Substitutions in an antibody Fv against a mycobacterial CdiI protein

The binder covers a surface of helices and loops on the CdiI immunity protein domain-containing protein from Mycobacteriaceae, where methionines and aromatic rings lie among charged side chains. Every structure and binding outcome described here is computed, and none is measured.

Target sequence: MTLGDDFSLSDAIALYLKRYPGKNDEEFNAQYGSASDSALAGVKSILREAMQIEPDWDRLSLNEAGDYVESVIHDRYPDLNAKALEAIGNYYTFLMR

Starting Fv: VH: QVQLVQSGAEVKKPGSSVKVSCKASGYTFSNSIYSWVRQAPGQGLEWMGRIPGYDGTTNYAQKFQGRVTITADKSTSTAYMELSSLRSEDTAVYYCARIDLGILDGSVLDYWGQGTTVTVSS VL: QSVLTQPPSASGTPGQRVTISCSGSSSNIGDYGVNWYQQLPGTAPKLLIYDALLDPRGVPDRFSGSKSGTSASLAISGLQSEDEADYYCAAWDGSSLTIVFGGGIKLTVL

Here is the predicted structure of the unmutated complex.
Amino acid sequence: MTLGDDFSLSDAIALYLKRYPGKNDEEFNAQYGSASDSALAGVKSILREAMQIEPDWDRLSLNEAGDYVESVIHDRYPDLNAKALEAIGNYYTFLMR
Amino acid sequence: QVQLVQSGAEVKKPGSSVKVSCKASGYTFSNSIYSWVRQAPGQGLEWMGRIPGYDGTTNYAQKFQGRVTITADKSTSTAYMELSSLRSEDTAVYYCARIDLGILDGSVLDYWGQGTTVTVSS
Amino acid sequence: QSVLTQPPSASGTPGQRVTISCSGSSSNIGDYGVNWYQQLPGTAPKLLIYDALLDPRGVPDRFSGSKSGTSASLAISGLQSEDEADYYCAAWDGSSLTIVFGGGIKLTVL
């Protein structure tokens, strides 16, 4: 465990998206306090990166594209846990529906 | 430079159909979402429906269900909206607009086509 | 009748600050962000603000947005004649799974 203002990016992603497609701003801000802006910036950065991934739509269904996005994000961010990756994949497939 | 360029104005008779095109450039078409919004003379904006650029599942506003068909052709980077059984109240400017997928809290229409005037008269 | 409610018109004089309101519900503005569009006469709408942030593509910083509960506001400081336009709020509506618009407000600069 790291001391100080550290936060788990996996936990931040999962918490922010807990009620997706609804917002979870109140719970997120309560958890991160003065670190909320930094944590949210990290979450939003990964979500924007995920939406820029270009699946092969000639070969993949929507759900397979979501799985592909999860695998690409995991390769780029190997420390993300399964819960965070699943939340990202669900985010992608909801927006691309 | 993101652009959405729509087909030209149409004059149609009641009962006919119109198909408006929206050609995208400056980005990857198939990995984006396209909405159609119309505006009758002197009226506000009315959302009609949307489609993913990979020609995925459409969502239509209830009012247009059964009359509107939205399609996408990723090989030509073009979205289409077809409205059938036209009536005089369908006279409007029809816009295509891109949904910005980087927004977490909802859909944002960040680039709009120039609009296509459709006039329905006898 | 629009899902989001805006007054039909507003006016101001050059240099003034004008605030344009938009009212919604928990299923749209309350749970989601709000977007603002400017429509100059004879042109397509243009994105001004999303989720209280200026669109970085050239929108003047005298435009600002805010939200409280199920209501939102667009403020224009240093009002100019070119600000004369129709202004629309919009939001995602989670209950209908659609984009909903306000009825639009015509801003006149006297």

HC and LC mark the binder's heavy and light chains, each numbered sequentially rather than by an antibody scheme. Initially, HC Ile33 and Tyr54 rest against target Met96, HC Thr28 and Asn31 form hydrogen bonds around target Glu54, and LC Tyr32 covers target Pro21 and Gly22. Each mutant is made from, and compared with, the best design so far, called the incumbent.

The first mutant combines HC P52A with HC D110L and ranks far lower than the start. HC Pro52, in CDR-H2, grazes target Met96 and Arg97, while HC Asp110, in CDR-H3, has no steady partner. The mutant cannot be placed reliably on the target. Either original residue might support the shape of its loop.

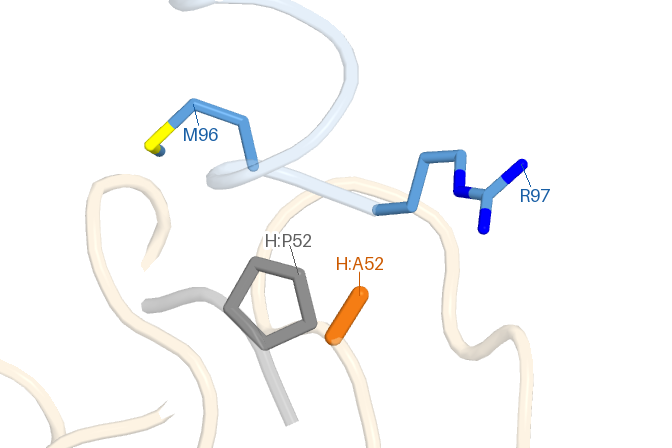
HC P52A beside target Met96 and Arg97, with the old side chain gray, the new one orange and target residues blue. These views use one predicted model apiece and draw its polar contacts as dashes; some don't hold up in repeat predictions, and the text doesn't count them.

With LC G33I and LC L53I, the Fv is predicted to bind much more weakly. LC Gly33, in CDR-L1, brushes target Lys23, and LC Leu53, in CDR-L2, makes no lasting contact. No dependable complex emerges, perhaps because a branched isoleucine fits poorly in one of these loops.

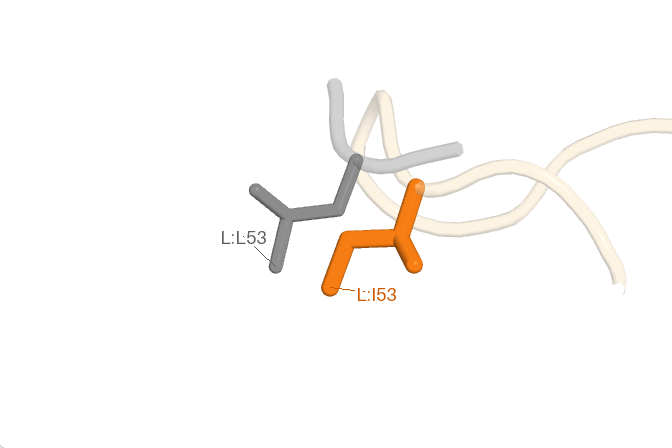
LC L53I, with no target residue near enough to draw.

HC S30T with HC I103G ranks far higher, and both substitutions enter the incumbent. In CDR-H1, HC Thr30 touches target Trp57 and Met96 as lightly as serine does. In CDR-H3, the marginal contact of HC Ile103 with target Tyr91 becomes a backbone hydrogen bond from glycine. Shedding the side chain plausibly lets the loop settle closer, although neither substitution is tested alone.

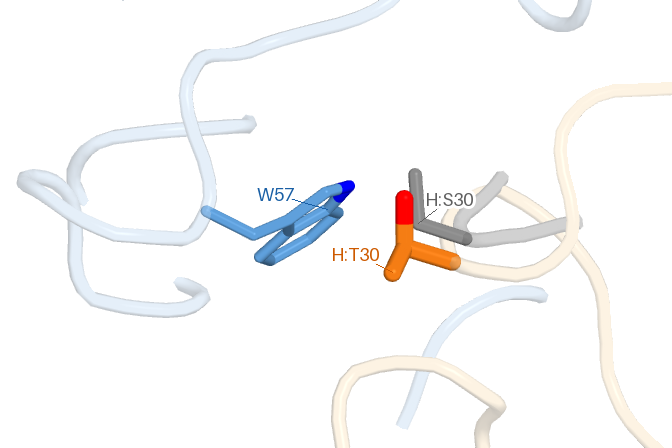
HC S30T beside target Trp57.

HC Y34F with LC G33D is predicted to be tolerated, ranking about level, so the incumbent stays. HC position 34, in CDR-H1, has no steady target contact with either ring. LC Asp33 lies against target Lys23 and forms a salt bridge, whose benefit may be offset by the cost of stripping water from the charges.

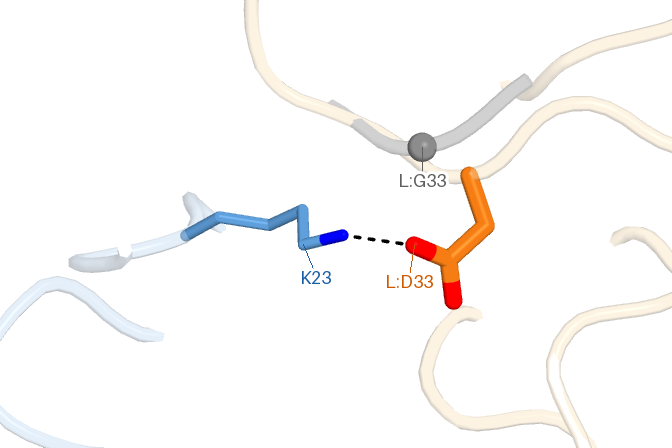
LC G33D beside target Lys23.

The mutant carrying HC N31S and LC L54I is predicted to bind worse. HC Asn31, in CDR-H1, hydrogen-bonds to target Trp57 and the backbone of Met51 and Ile53, whereas the shorter serine only skims this region. In CDR-L2, LC Ile54 loses leucine's contact with target Lys44. Either loss could outweigh the new packing of HC Thr30 against target Trp57.

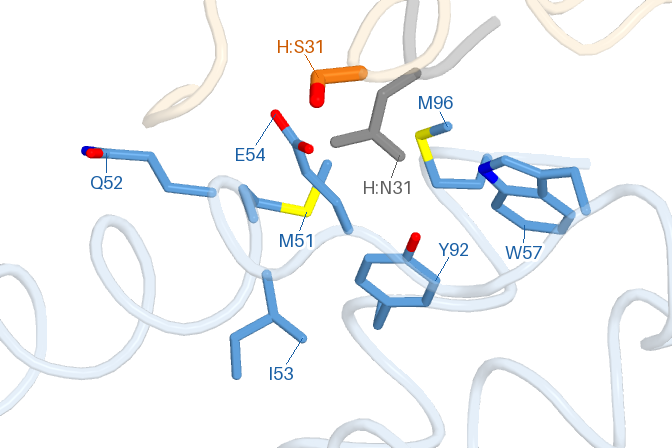
HC N31S among target Met51, Ile53, Glu54, Trp57 and Tyr92.

Pairing HC I33N with LC D51Y gives a mutant that ranks lower. In CDR-H1, HC position 33 trades nonpolar contact with target Met96 for a hydrogen bond to the backbone of target Arg97. HC Leu101 also leaves that methionine, though HC Ile99 gains target Leu95. In CDR-L2, tyrosine removes the salt bridge from LC Asp51 to target Lys44. Uncovering the methionine is one plausible cost.

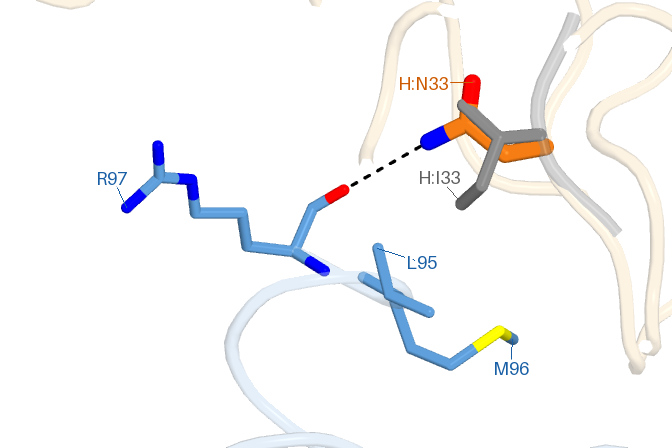
HC I33N beside target Leu95, Met96 and Arg97.

HC Y54D with LC R57Y is predicted to be severely damaging. HC Tyr54, in CDR-H2, lies against target Trp57 and Met96 and hydrogen-bonds to the latter's backbone. A small, charged aspartate seems ill suited to that role. The LC substitution removes a CDR-L2 positive charge near target Arg48, yet the mutant finds no convincing binding position.

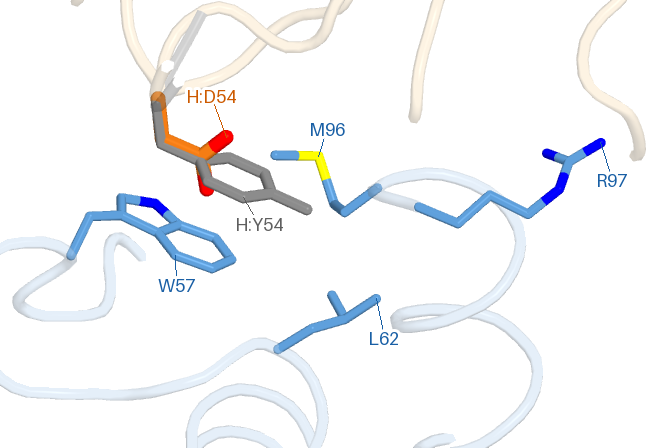
HC Y54D, overlaid on the earlier design's pose, with target Trp57, Leu62, Met96 and Arg97.

Combining HC Y54I with LC D51Y ranks far lower, again without a reliable complex. Isoleucine is nonpolar but lacks tyrosine's ring and hydroxyl, suggesting that the patch at target Trp57 and Met96 needs more than a greasy partner. The accompanying loss of LC Asp51 leaves that inference uncertain.

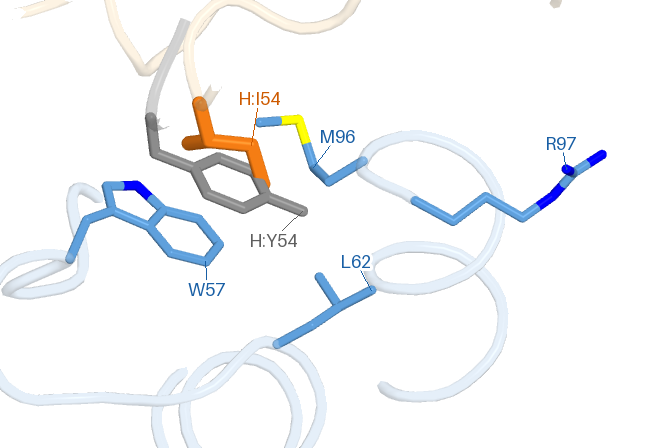
HC Y54I with target Trp57, Leu62, Met96 and Arg97.

HC L104P and LC W92D yield an Fv predicted to bind far worse. HC Leu104, in CDR-H3, nestles against target Tyr16, Tyr20 and Lys23, with a backbone hydrogen bond to Tyr20. Proline, which restricts the backbone and has no amide hydrogen, meets target Lys44 instead. In CDR-L3, aspartate gives up the packing of LC Trp92 against target Phe94 and Arg97. Both losses may contribute.

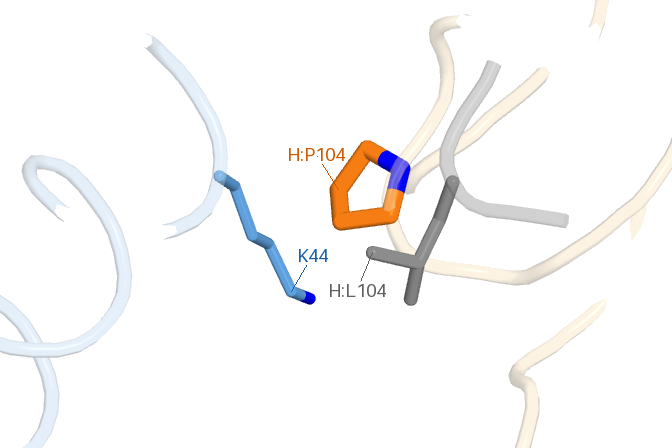
HC L104P near target Lys44, with the old binder overlaid on the new pose.

LC G33Q with LC D51Q leaves the ranking essentially unchanged and is not adopted. Neither glutamine holds a target contact, and the salt bridges from LC Asp51 to target Lys44 and from LC Asp31 to target Arg19 disappear. These pairs appear dispensable, though new packing, such as LC Tyr32 against target Lys23, may compensate.

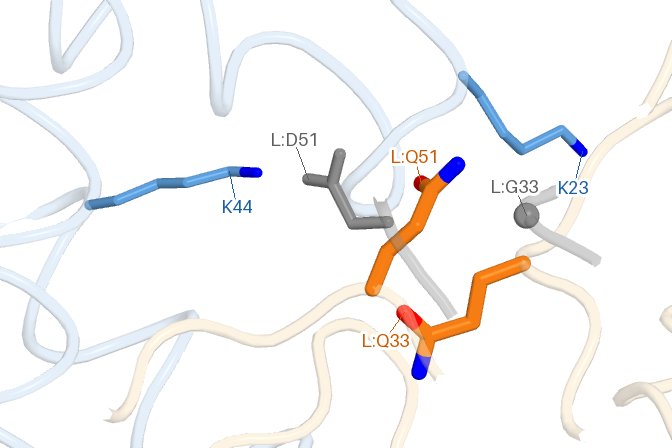
LC D51Q and LC G33Q with target Lys23 and Lys44.

HC Y34F with LC W92L is predicted to bind more tightly and becomes the incumbent. HC Phe34 still has no steady target contact, and LC Leu92 only grazes target Pro21 and Phe94. Elsewhere, LC Leu97 now meets target Phe94, and LC Leu53 meets target Lys44. Removing the bulky tryptophan may let the light chain seat better, but the pair must share the credit.

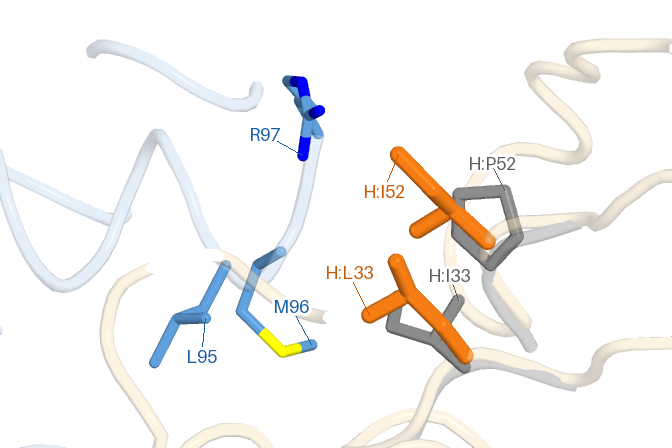
HC I33L and HC P52I, overlaid on the earlier design's pose, with target Leu95, Met96 and Arg97.

One mutant tried just before that change of incumbent, HC I33L with HC P52I, ranks far lower than the design it is made from. HC Ile33 presses against target Met96, HC Pro52 lightly touches it, and the mutant has no trustworthy placement. Both replacements of this proline accompany large drops, hinting at a structural role, though neither occurs alone.

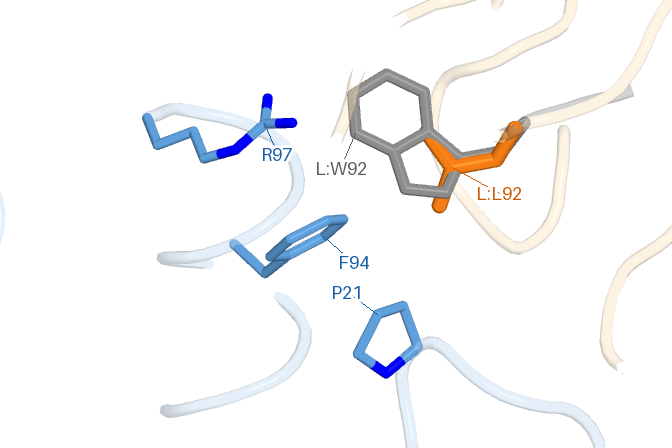
LC W92L beside target Pro21, Phe94 and Arg97.

On the incumbent carrying HC Y34F and LC W92L, HC N31K with HC L104K is predicted to be highly damaging. HC Lys31 forms a salt bridge with target Glu54 but forfeits asparagine's hydrogen bonds to target Ile53, Trp57 and Tyr92. HC Lys104 leaves target Tyr16 and Tyr20, and the binder shifts. Long, charged side chains seem poor substitutes for these close fits.

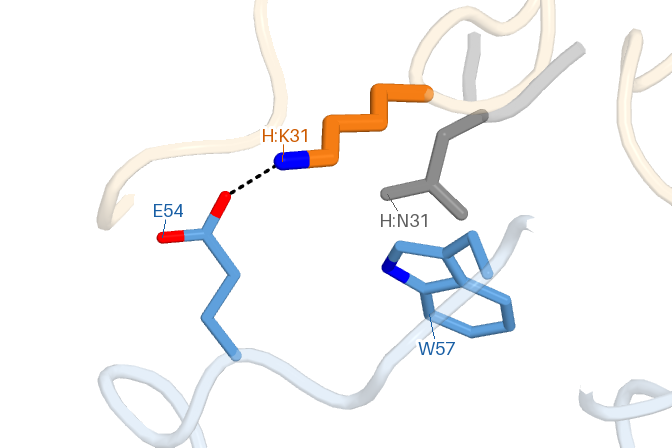
HC N31K near target Glu54 and Trp57, with the old binder overlaid on the new pose.

The HC R50E and LC Y32T mutant ranks far lower. HC Arg50, in CDR-H2, lies against target Arg97 and hydrogen-bonds to its backbone despite their like charges, while glutamate makes a salt bridge instead. In CDR-L1, LC Thr32 keeps target Pro21 but loses Gly22. HC Asn31 and Leu104 also lose contacts, so better charge pairing apparently cannot offset a poorer overall fit.

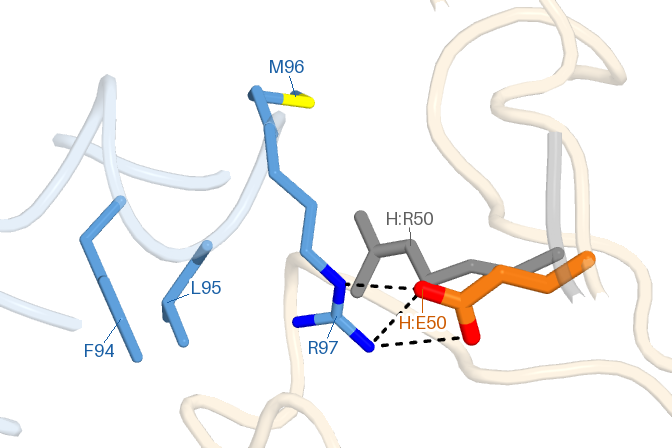
HC R50E beside target Phe94, Leu95, Met96 and Arg97.

With LC L54H and LC L92N, the binder is predicted to bind more weakly. LC Leu54 brushes target Arg48, and LC Leu92 brushes target Pro21 and Phe94, while neither polar replacement keeps a steady contact. The cost may be indirect, since HC Leu104 loses its backbone hydrogen bond to target Tyr20 and HC Arg50 its packing against target Arg97.

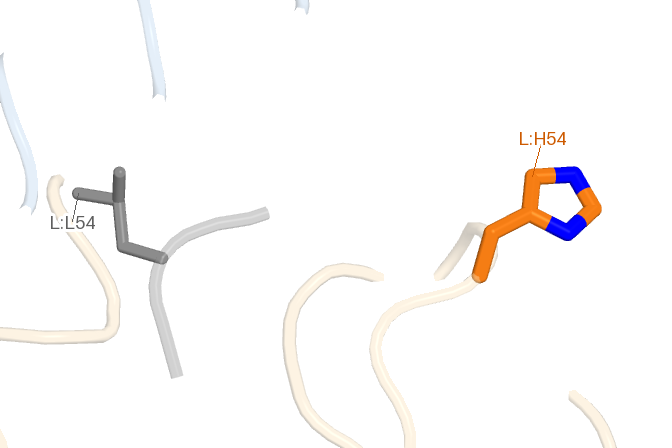
LC L54H, with the old binder overlaid on the new pose and no target residue near enough to draw.

The best design overall carries HC S30T, HC Y34F, HC I103G and LC W92L. It ranks far higher than the start, and its interface is predicted with confidence.

Final Fv: VH: QVQLVQSGAEVKKPGSSVKVSCKASGYTFTNSIFSWVRQAPGQGLEWMGRIPGYDGTTNYAQKFQGRVTITADKSTSTAYMELSSLRSEDTAVYYCARIDLGGLDGSVLDYWGQGTTVTVSS VL: QSVLTQPPSASGTPGQRVTISCSGSSSNIGDYGVNWYQQLPGTAPKLLIYDALLDPRGVPDRFSGSKSGTSASLAISGLQSEDEADYYCAALDGSSLTIVFGGGIKLTVL

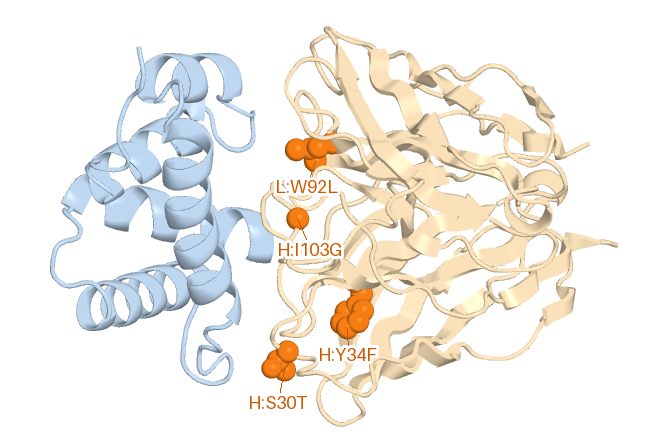
The final complex, with the target pale blue, the binder pale orange and side chains that differ from the start as orange spheres.

Although paired substitutions leave individual roles uncertain, the predictions favor nonpolar cover for target Met96 from HC Ile33 and Leu101, together with the ring and hydroxyl of HC Tyr54. They favor hydrogen bonds from HC Asn31 and Arg50, and a glycine at HC 103 beside a leucine at HC 104 that meets target Tyr16 and Tyr20. On the light chain, they favor LC Tyr32 over target Pro21 and Gly22, and leucines at LC 92 and 97 near target Phe94. They argue against replacing HC Pro52, putting charges on the aromatic patches, or trading packing and hydrogen bonds for a salt bridge.